The target is a tellurite resistance TerB family protein from a Rhodospirillaceae bacterium.

Target sequence: MTSEPLPAILHDKLHEEVEQFADRDFLKAVLGVSVLCALADDEISIEERFQIDDVLAQDPVLSTFDTTRATRIFDDFAEAVQIDPERARDVLMAKVKRIGESNAKQARTAMRAAWLIIAVDGTITMREDATFCYLCSLAGLEADIVRLGVETAW

Starting binder sequence: SEEAFKLLFDFILGTEEMLFVDVDDLPDELLSYLENELGLSEEEIYQIIKAAGYEAHIYYKKYIPQ

The predicted pose of the binder on its target:
Amino acid sequence: MTSEPLPAILHDKLHEEVEQFADRDFLKAVLGVSVLCALADDEISIEERFQIDDVLAQDPVLSTFDTTRATRIFDDFAEAVQIDPERARDVLMAKVKRIGESNAKQARTAMRAAWLIIAVDGTITMREDATFCYLCSLAGLEADIVRLGVETAW
Amino acid sequence: SEEAFKLLFDFILGTEEMLFVDVDDLPDELLSYLENELGLSEEEIYQIIKAAGYEAHIYYKKYIPQ
């Protein structure tokens, strides 16, 4: 009945936006960003992989996605990056650019959801942060403004 | 199923995404045919998409210069 803490209010608003904007292209943009950032250091550790699986299943916002489907897409995208990293980056970057060109609010929500995945362990490497910032700019967004909407990740 | 693989290979090769094609990318008519006429489960269709996507990627890289 009284006011909620600010992080909980922002998280609830992100949840509503994800429910509004989640479609096939949105999900693939979120997971494409997450894969590109997570592989910025050339591999995803076993511990990091478990944490990503857990957050996709347990986080109220991210569990809006079918967890089995989201996990499969993440794994398939990560595998594609290992098979042909140059082509995979081109395809995934194009997905990010396209969502930014089609719907700026949807793109902002997608980047915020991706940040929630990337920051799951509470630490962000310099390469992960640089990759995230670049992908934000590709979608026509500024990373500082995107991250203000996802305070629980820090 | 040999028929399912050919249908999925042809569809995937016609895309620009090869390794990034999944079940949700399939036209409704193709998905319905695979499930109802060929009797395939979602898991079976997924595994065939992975195999056909990999083969389409190899074909694309070999015969369609970038």

All structures and binding outcomes here are computed predictions, with no affinity measurements behind them.

With the starting binder as the parent, what does Tyr46→His in its third helix do?

Prediction: Modelled binding is essentially unchanged, so the parent stays. Histidine still lies against target Arg72 and hydrogen-bonds to target Asp76, though it loses tyrosine's packing against that aspartate. A smaller polar ring seems sufficient.

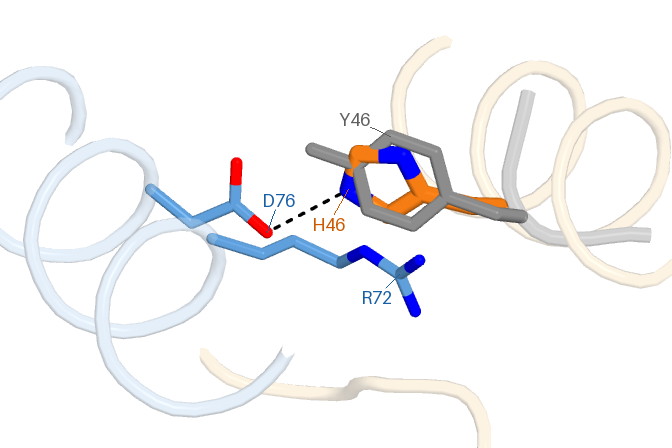
Tyr46→His beside target Arg72 and Asp76, with the old side chain gray, the new one orange and target residues blue. Each close-up shows one of several predicted models, with close polar atoms joined by dashes; the text follows the consensus of the predictions, so the two can differ.

How does Leu19→Thr, in a binder loop, fare?

Prediction: Predicted binding is sharply reduced, and the edit is dropped. Leucine rests on target Ala80 and Ile83, whereas the mutant cannot be placed reliably. Threonine is probably too short and polar for this hydrophobic patch.

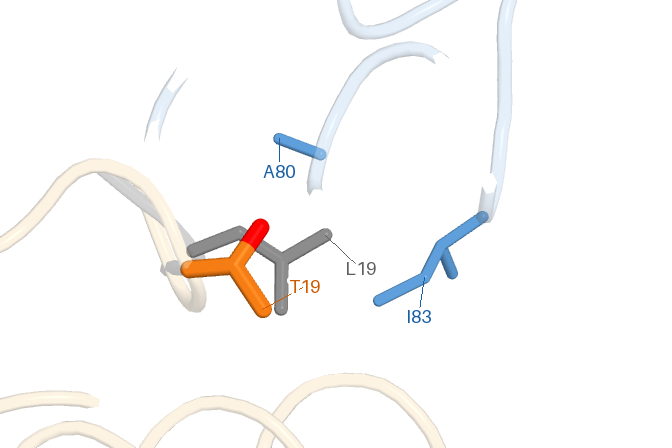
Leu19→Thr with target Ala80 and Ile83.

What follows from Tyr54→Phe in the binder's third helix?

Prediction: The modelled interaction holds steady, and the parent is retained. Both rings lean on target Ile83, suggesting that the hydroxyl adds little.

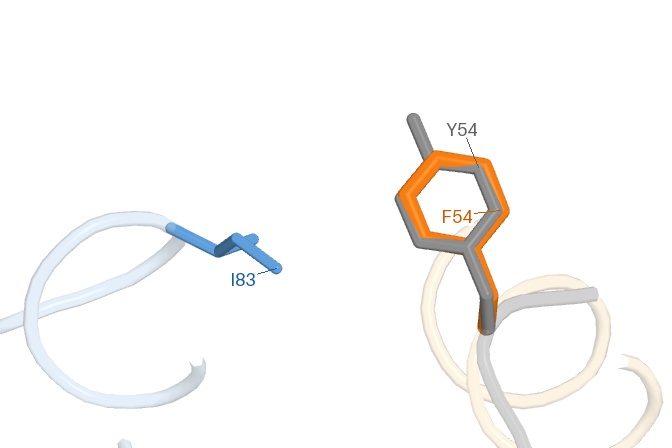
Tyr54→Phe with target Ile83.

What happens with Glu16→Gly in the binder loop?

Prediction: Predicted binding stays about level, and the parent remains. This position hydrogen-bonds to target Arg87 through its backbone, which glycine does equally well.

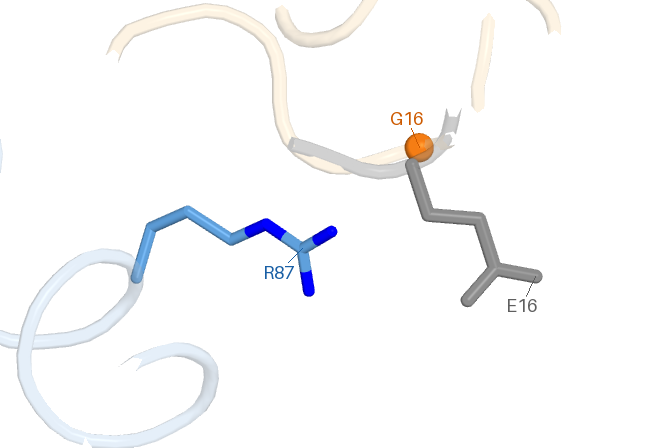
Glu16→Gly with target Arg87.

Is His57→Met, in the binder's third helix, expected to help or hurt?

Prediction: It is expected to hurt and is discarded. Histidine sits against target Asp84, while nonpolar methionine turns to target Ala80 and Ile83. Despite new contacts elsewhere, binder Leu19 loses target Ile83, and binder Glu16 and Glu17 lose target Arg87 and Val91, respectively. Methionine may be competing with the loop for its patch.

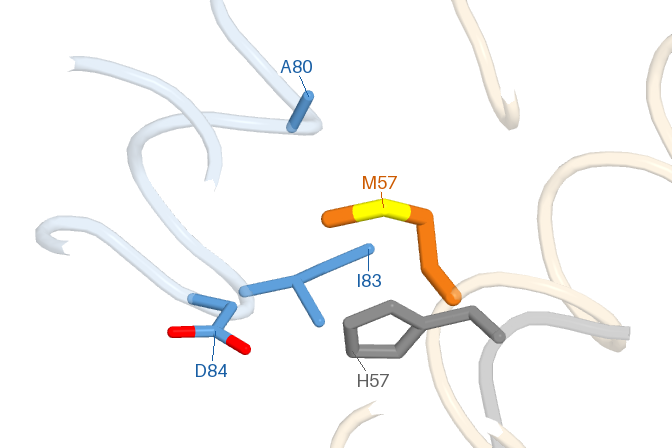
His57→Met with target Ala80, Ile83 and Asp84.

How do Tyr46→Arg and Lys62→Tyr, both in the binder's third helix, perform together?

Prediction: This mutant is a poorer predicted binder and is set aside. Arg46 gives up the hydrogen bond to target Asp76 and puts positive charge beside target Arg72. Position 62 has no lasting target contact either way, so Arg46 is the likelier cause, though it is not tested alone.

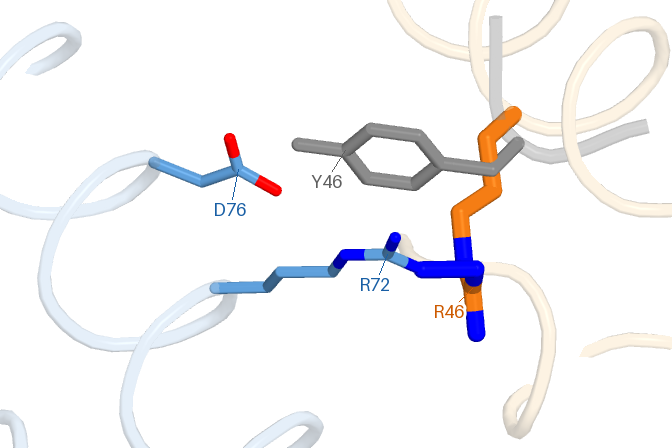
Tyr46→Arg with target Arg72 and Asp76.

What about the neighboring loop edits Glu16→Ile and Glu17→Tyr?

Prediction: The modelled interaction gets much weaker, so neither is kept. The mutant has no dependable placement. In the parent, Glu17 touches target Val91 and forms a salt bridge with target Lys95, which tyrosine cannot reproduce. Glycine's tolerance at 16 points toward position 17, but branched isoleucine could also disturb the loop.

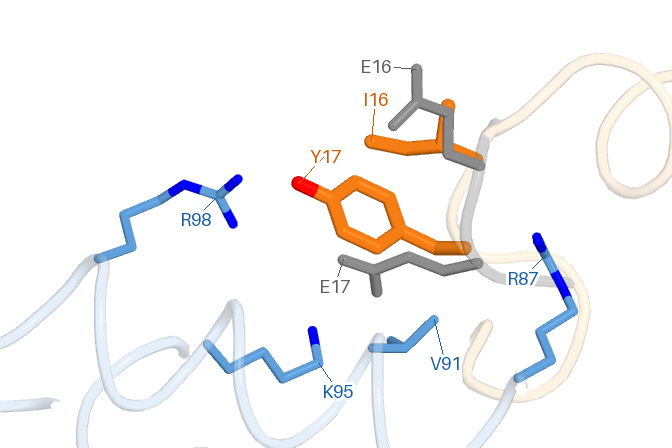
Glu16→Ile and Glu17→Tyr with target Arg87, Val91, Lys95 and Arg98.

What comes of pairing Phe20→Leu in the loop with Tyr54→Arg in the third helix?

Prediction: Predicted binding is improved, and this mutant becomes the parent. Leucine fills the same pocket as phenylalanine, formed by target Phe77, Ala80, Ala88, Val91 and Leu92. Arg54 trades contact with target Ile83 for a salt bridge to target Glu79. An easier fit, the charge pairing or both could account for the gain.

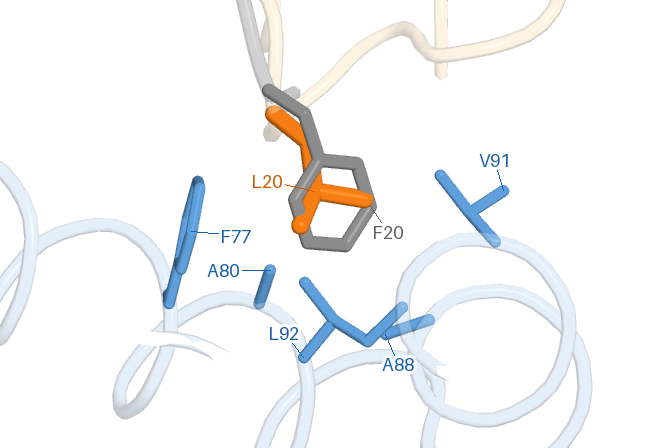
Phe20→Leu with target Phe77, Ala80, Ala88, Val91 and Leu92.

What does Pro65→Asn do near the binder's C-terminus?

Prediction: Computed binding is about the same, and the parent stands. Neither residue makes persistent contact with the target.

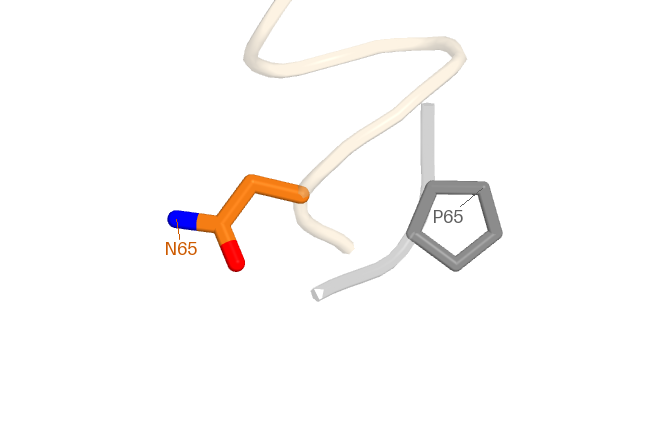
Pro65→Asn, with no target residue near enough to draw.

How does the third-helix combination of Tyr46→Arg and His57→Glu fare?

Prediction: The pair is predicted to diminish binding greatly and is rejected. Arg46 again sits by target Arg72 and loses the bond to target Asp76. Glu57 reaches target Ile83 and pairs with target Arg87, but replaces this parent's hydrogen bond to target Asp84 with a nearby like charge. Binder Leu19 and Leu20 also lose some packing. Repulsion at both edited sites is plausible.

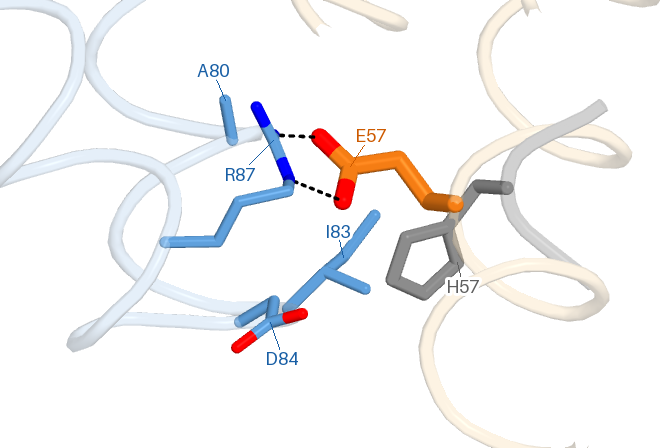
His57→Glu with target Ala80, Ile83, Asp84 and Arg87.

What if the loop edit Glu17→Asp accompanies Tyr46→Arg?

Prediction: The result is a far poorer predicted binder, and the parent stays. Aspartate keeps the salt bridge to target Lys95 but no longer reaches target Val91, while binder Leu20 loses target Ala88. Arg46 brings the same charge conflict as before. Glutamate's extra length may matter, but the two effects cannot be separated.

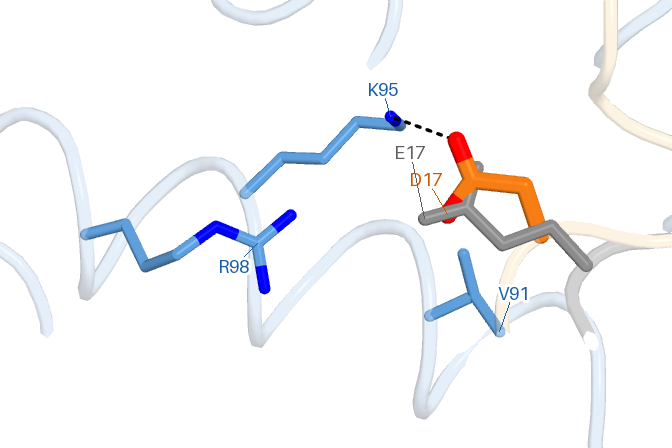
Glu17→Asp with target Val91, Lys95 and Arg98.

What is the effect of Leu20→Tyr in the binder loop?

Prediction: Modelled binding drops steeply, and leucine is retained. Tyrosine keeps contact with target Phe77 but shifts from the pocket toward target Lys28, Arg72, Ile73 and Asp76. Binder Leu19 moves into the vacancy, abandoning target Ile83, and binder Tyr46 loses its hydrogen bond. Since phenylalanine fits, the likely problem is the added hydroxyl, which is costly to bury among nonpolar groups.

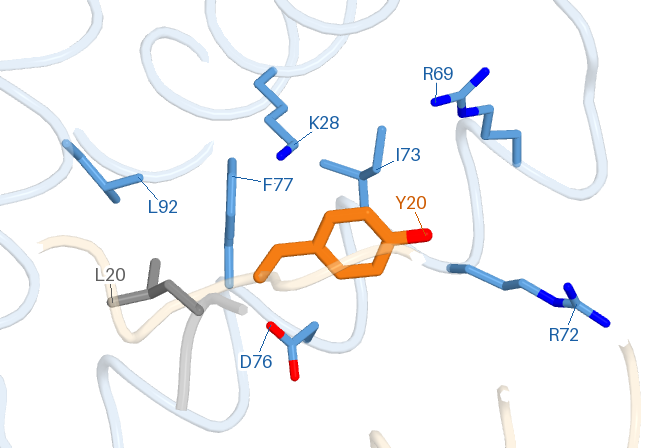
Leu20→Tyr with target Lys28, Arg69, Arg72, Ile73, Asp76, Phe77 and Leu92.

How does the binder respond to Glu43→Asp in its third helix?

Prediction: Predicted binding is effectively unchanged, so the parent continues. The shorter acid loses the salt bridge to target Arg72, suggesting that this pairing contributes little.

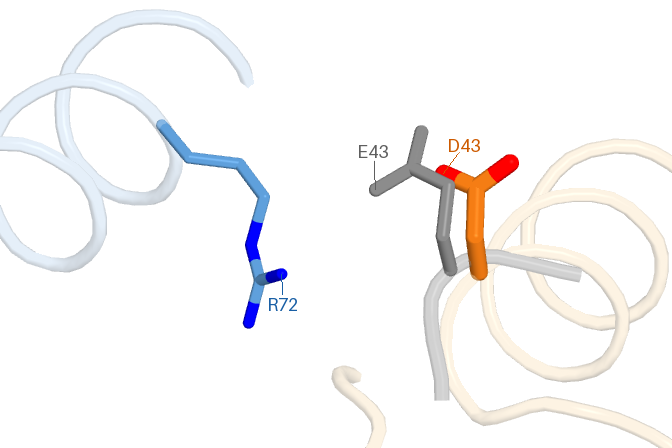
Glu43→Asp with target Arg72.

What does His57→Asn bring to the same helix?

Prediction: The modelled interaction gets stronger, making this mutant the parent. Asparagine keeps the hydrogen bond to target Asp84 without histidine's packing against it. Binder Met18 gains contact with target Arg87, while binder Lys61 loses its salt bridge to target Asp84. A compact, neutral hydrogen-bond donor may suit this spot, consistent with the methionine and glutamate mutants.

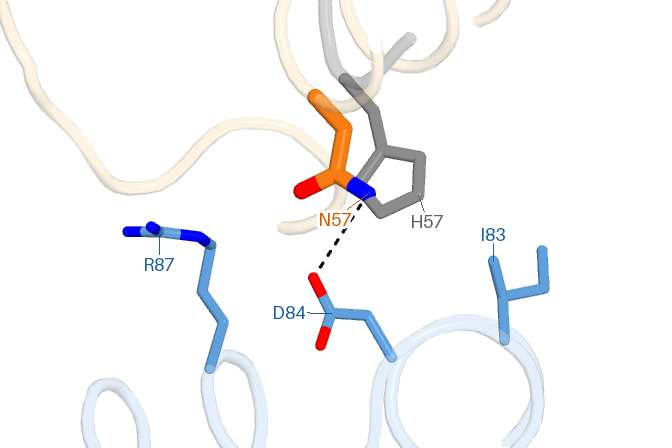
His57→Asn with target Ile83, Asp84 and Arg87.

How do the loop edits Met18→Leu and Asp22→Glu work out together?

Prediction: They are predicted to boost binding, and both enter the parent. Leu18 only grazes target Arg87, where methionine made closer contact. Glu22, like aspartate, lies near the negative charge of target Asp76, but its longer chain also rests against that residue and target Lys28 and Ile73. Binder Glu16 gains a salt bridge to target Arg87, and binder Lys50 nestles against target Asp76. The added contacts may explain the gain, though neither edit is isolated.

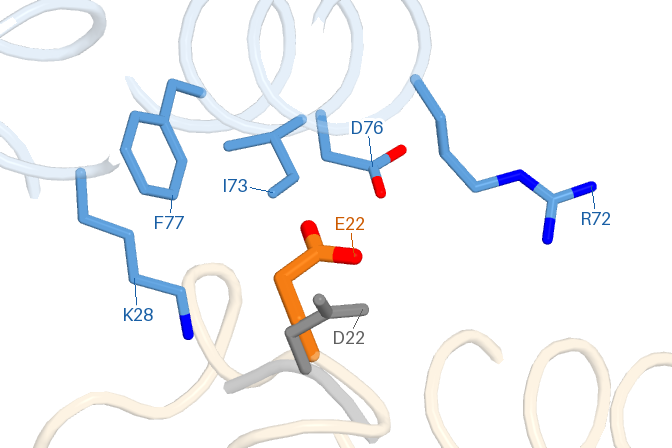
Asp22→Glu with target Lys28, Arg72, Ile73, Asp76 and Phe77.

What happens when the loop receives Leu19→Tyr and Asp25→Gln?

Prediction: Predicted binding is heavily reduced, and both edits are discarded. The mutant's position on the target is uncertain. Tyrosine may be too bulky for leucine's place on target Ala80 and Ile83, and neutral glutamine cannot form aspartate's salt bridges to target Arg24 and Lys28. Either change could be responsible.

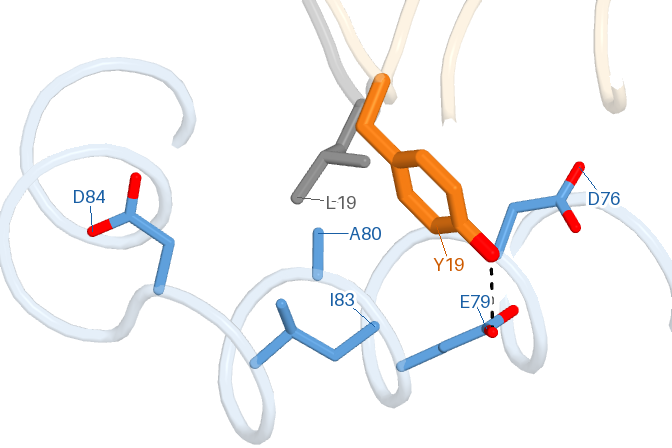
Leu19→Tyr with target Asp76, Glu79, Ala80, Ile83 and Asp84.

The best design carries Met18→Leu, Phe20→Leu, Asp22→Glu, Tyr54→Arg and His57→Asn. It is a far better predicted binder than the start, with a confidently modelled interface, although Arg54's salt bridge does not persist in it.

Final binder sequence: SEEAFKLLFDFILGTEELLLVEVDDLPDELLSYLENELGLSEEEIYQIIKAAGREANIYYKKYIPQ

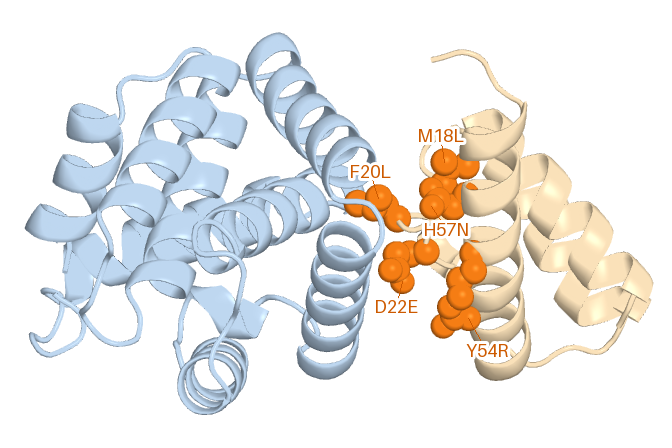
The final complex, with the target pale blue, the binder pale orange and side chains that differ from the start as orange spheres.

Against this target, the predictions favor a hydrophobic binder loop flanked by acids. Leu19 covers target Ala80 and Ile83, and Leu20 fills the pocket between target Phe77 and Leu92. Binder Glu17 reaches target Val91 and Lys95, Glu22 lies along target Lys28 and Ile73, and Asp24 and Asp25 meet the basic cluster of target Arg24, Lys28 and Arg69.

On the binder's third helix, they favor a hydrogen-bonding ring at 46 for target Asp76 and a small neutral donor at 57 for target Asp84, with Lys50 pairing with target Asp76 and Glu79 throughout the retained start and final designs. Binder positions 16, 43 and 65 tolerate the single edits tried.

The predictions argue against threonine at binder position 19, tyrosine at 20 and methionine at 57. With less certainty, because these edits came in pairs, they also discourage placing like charges beside target Arg72 or Asp84, shortening or neutralizing binder Glu17, enlarging Leu19 and removing the charge of Asp25.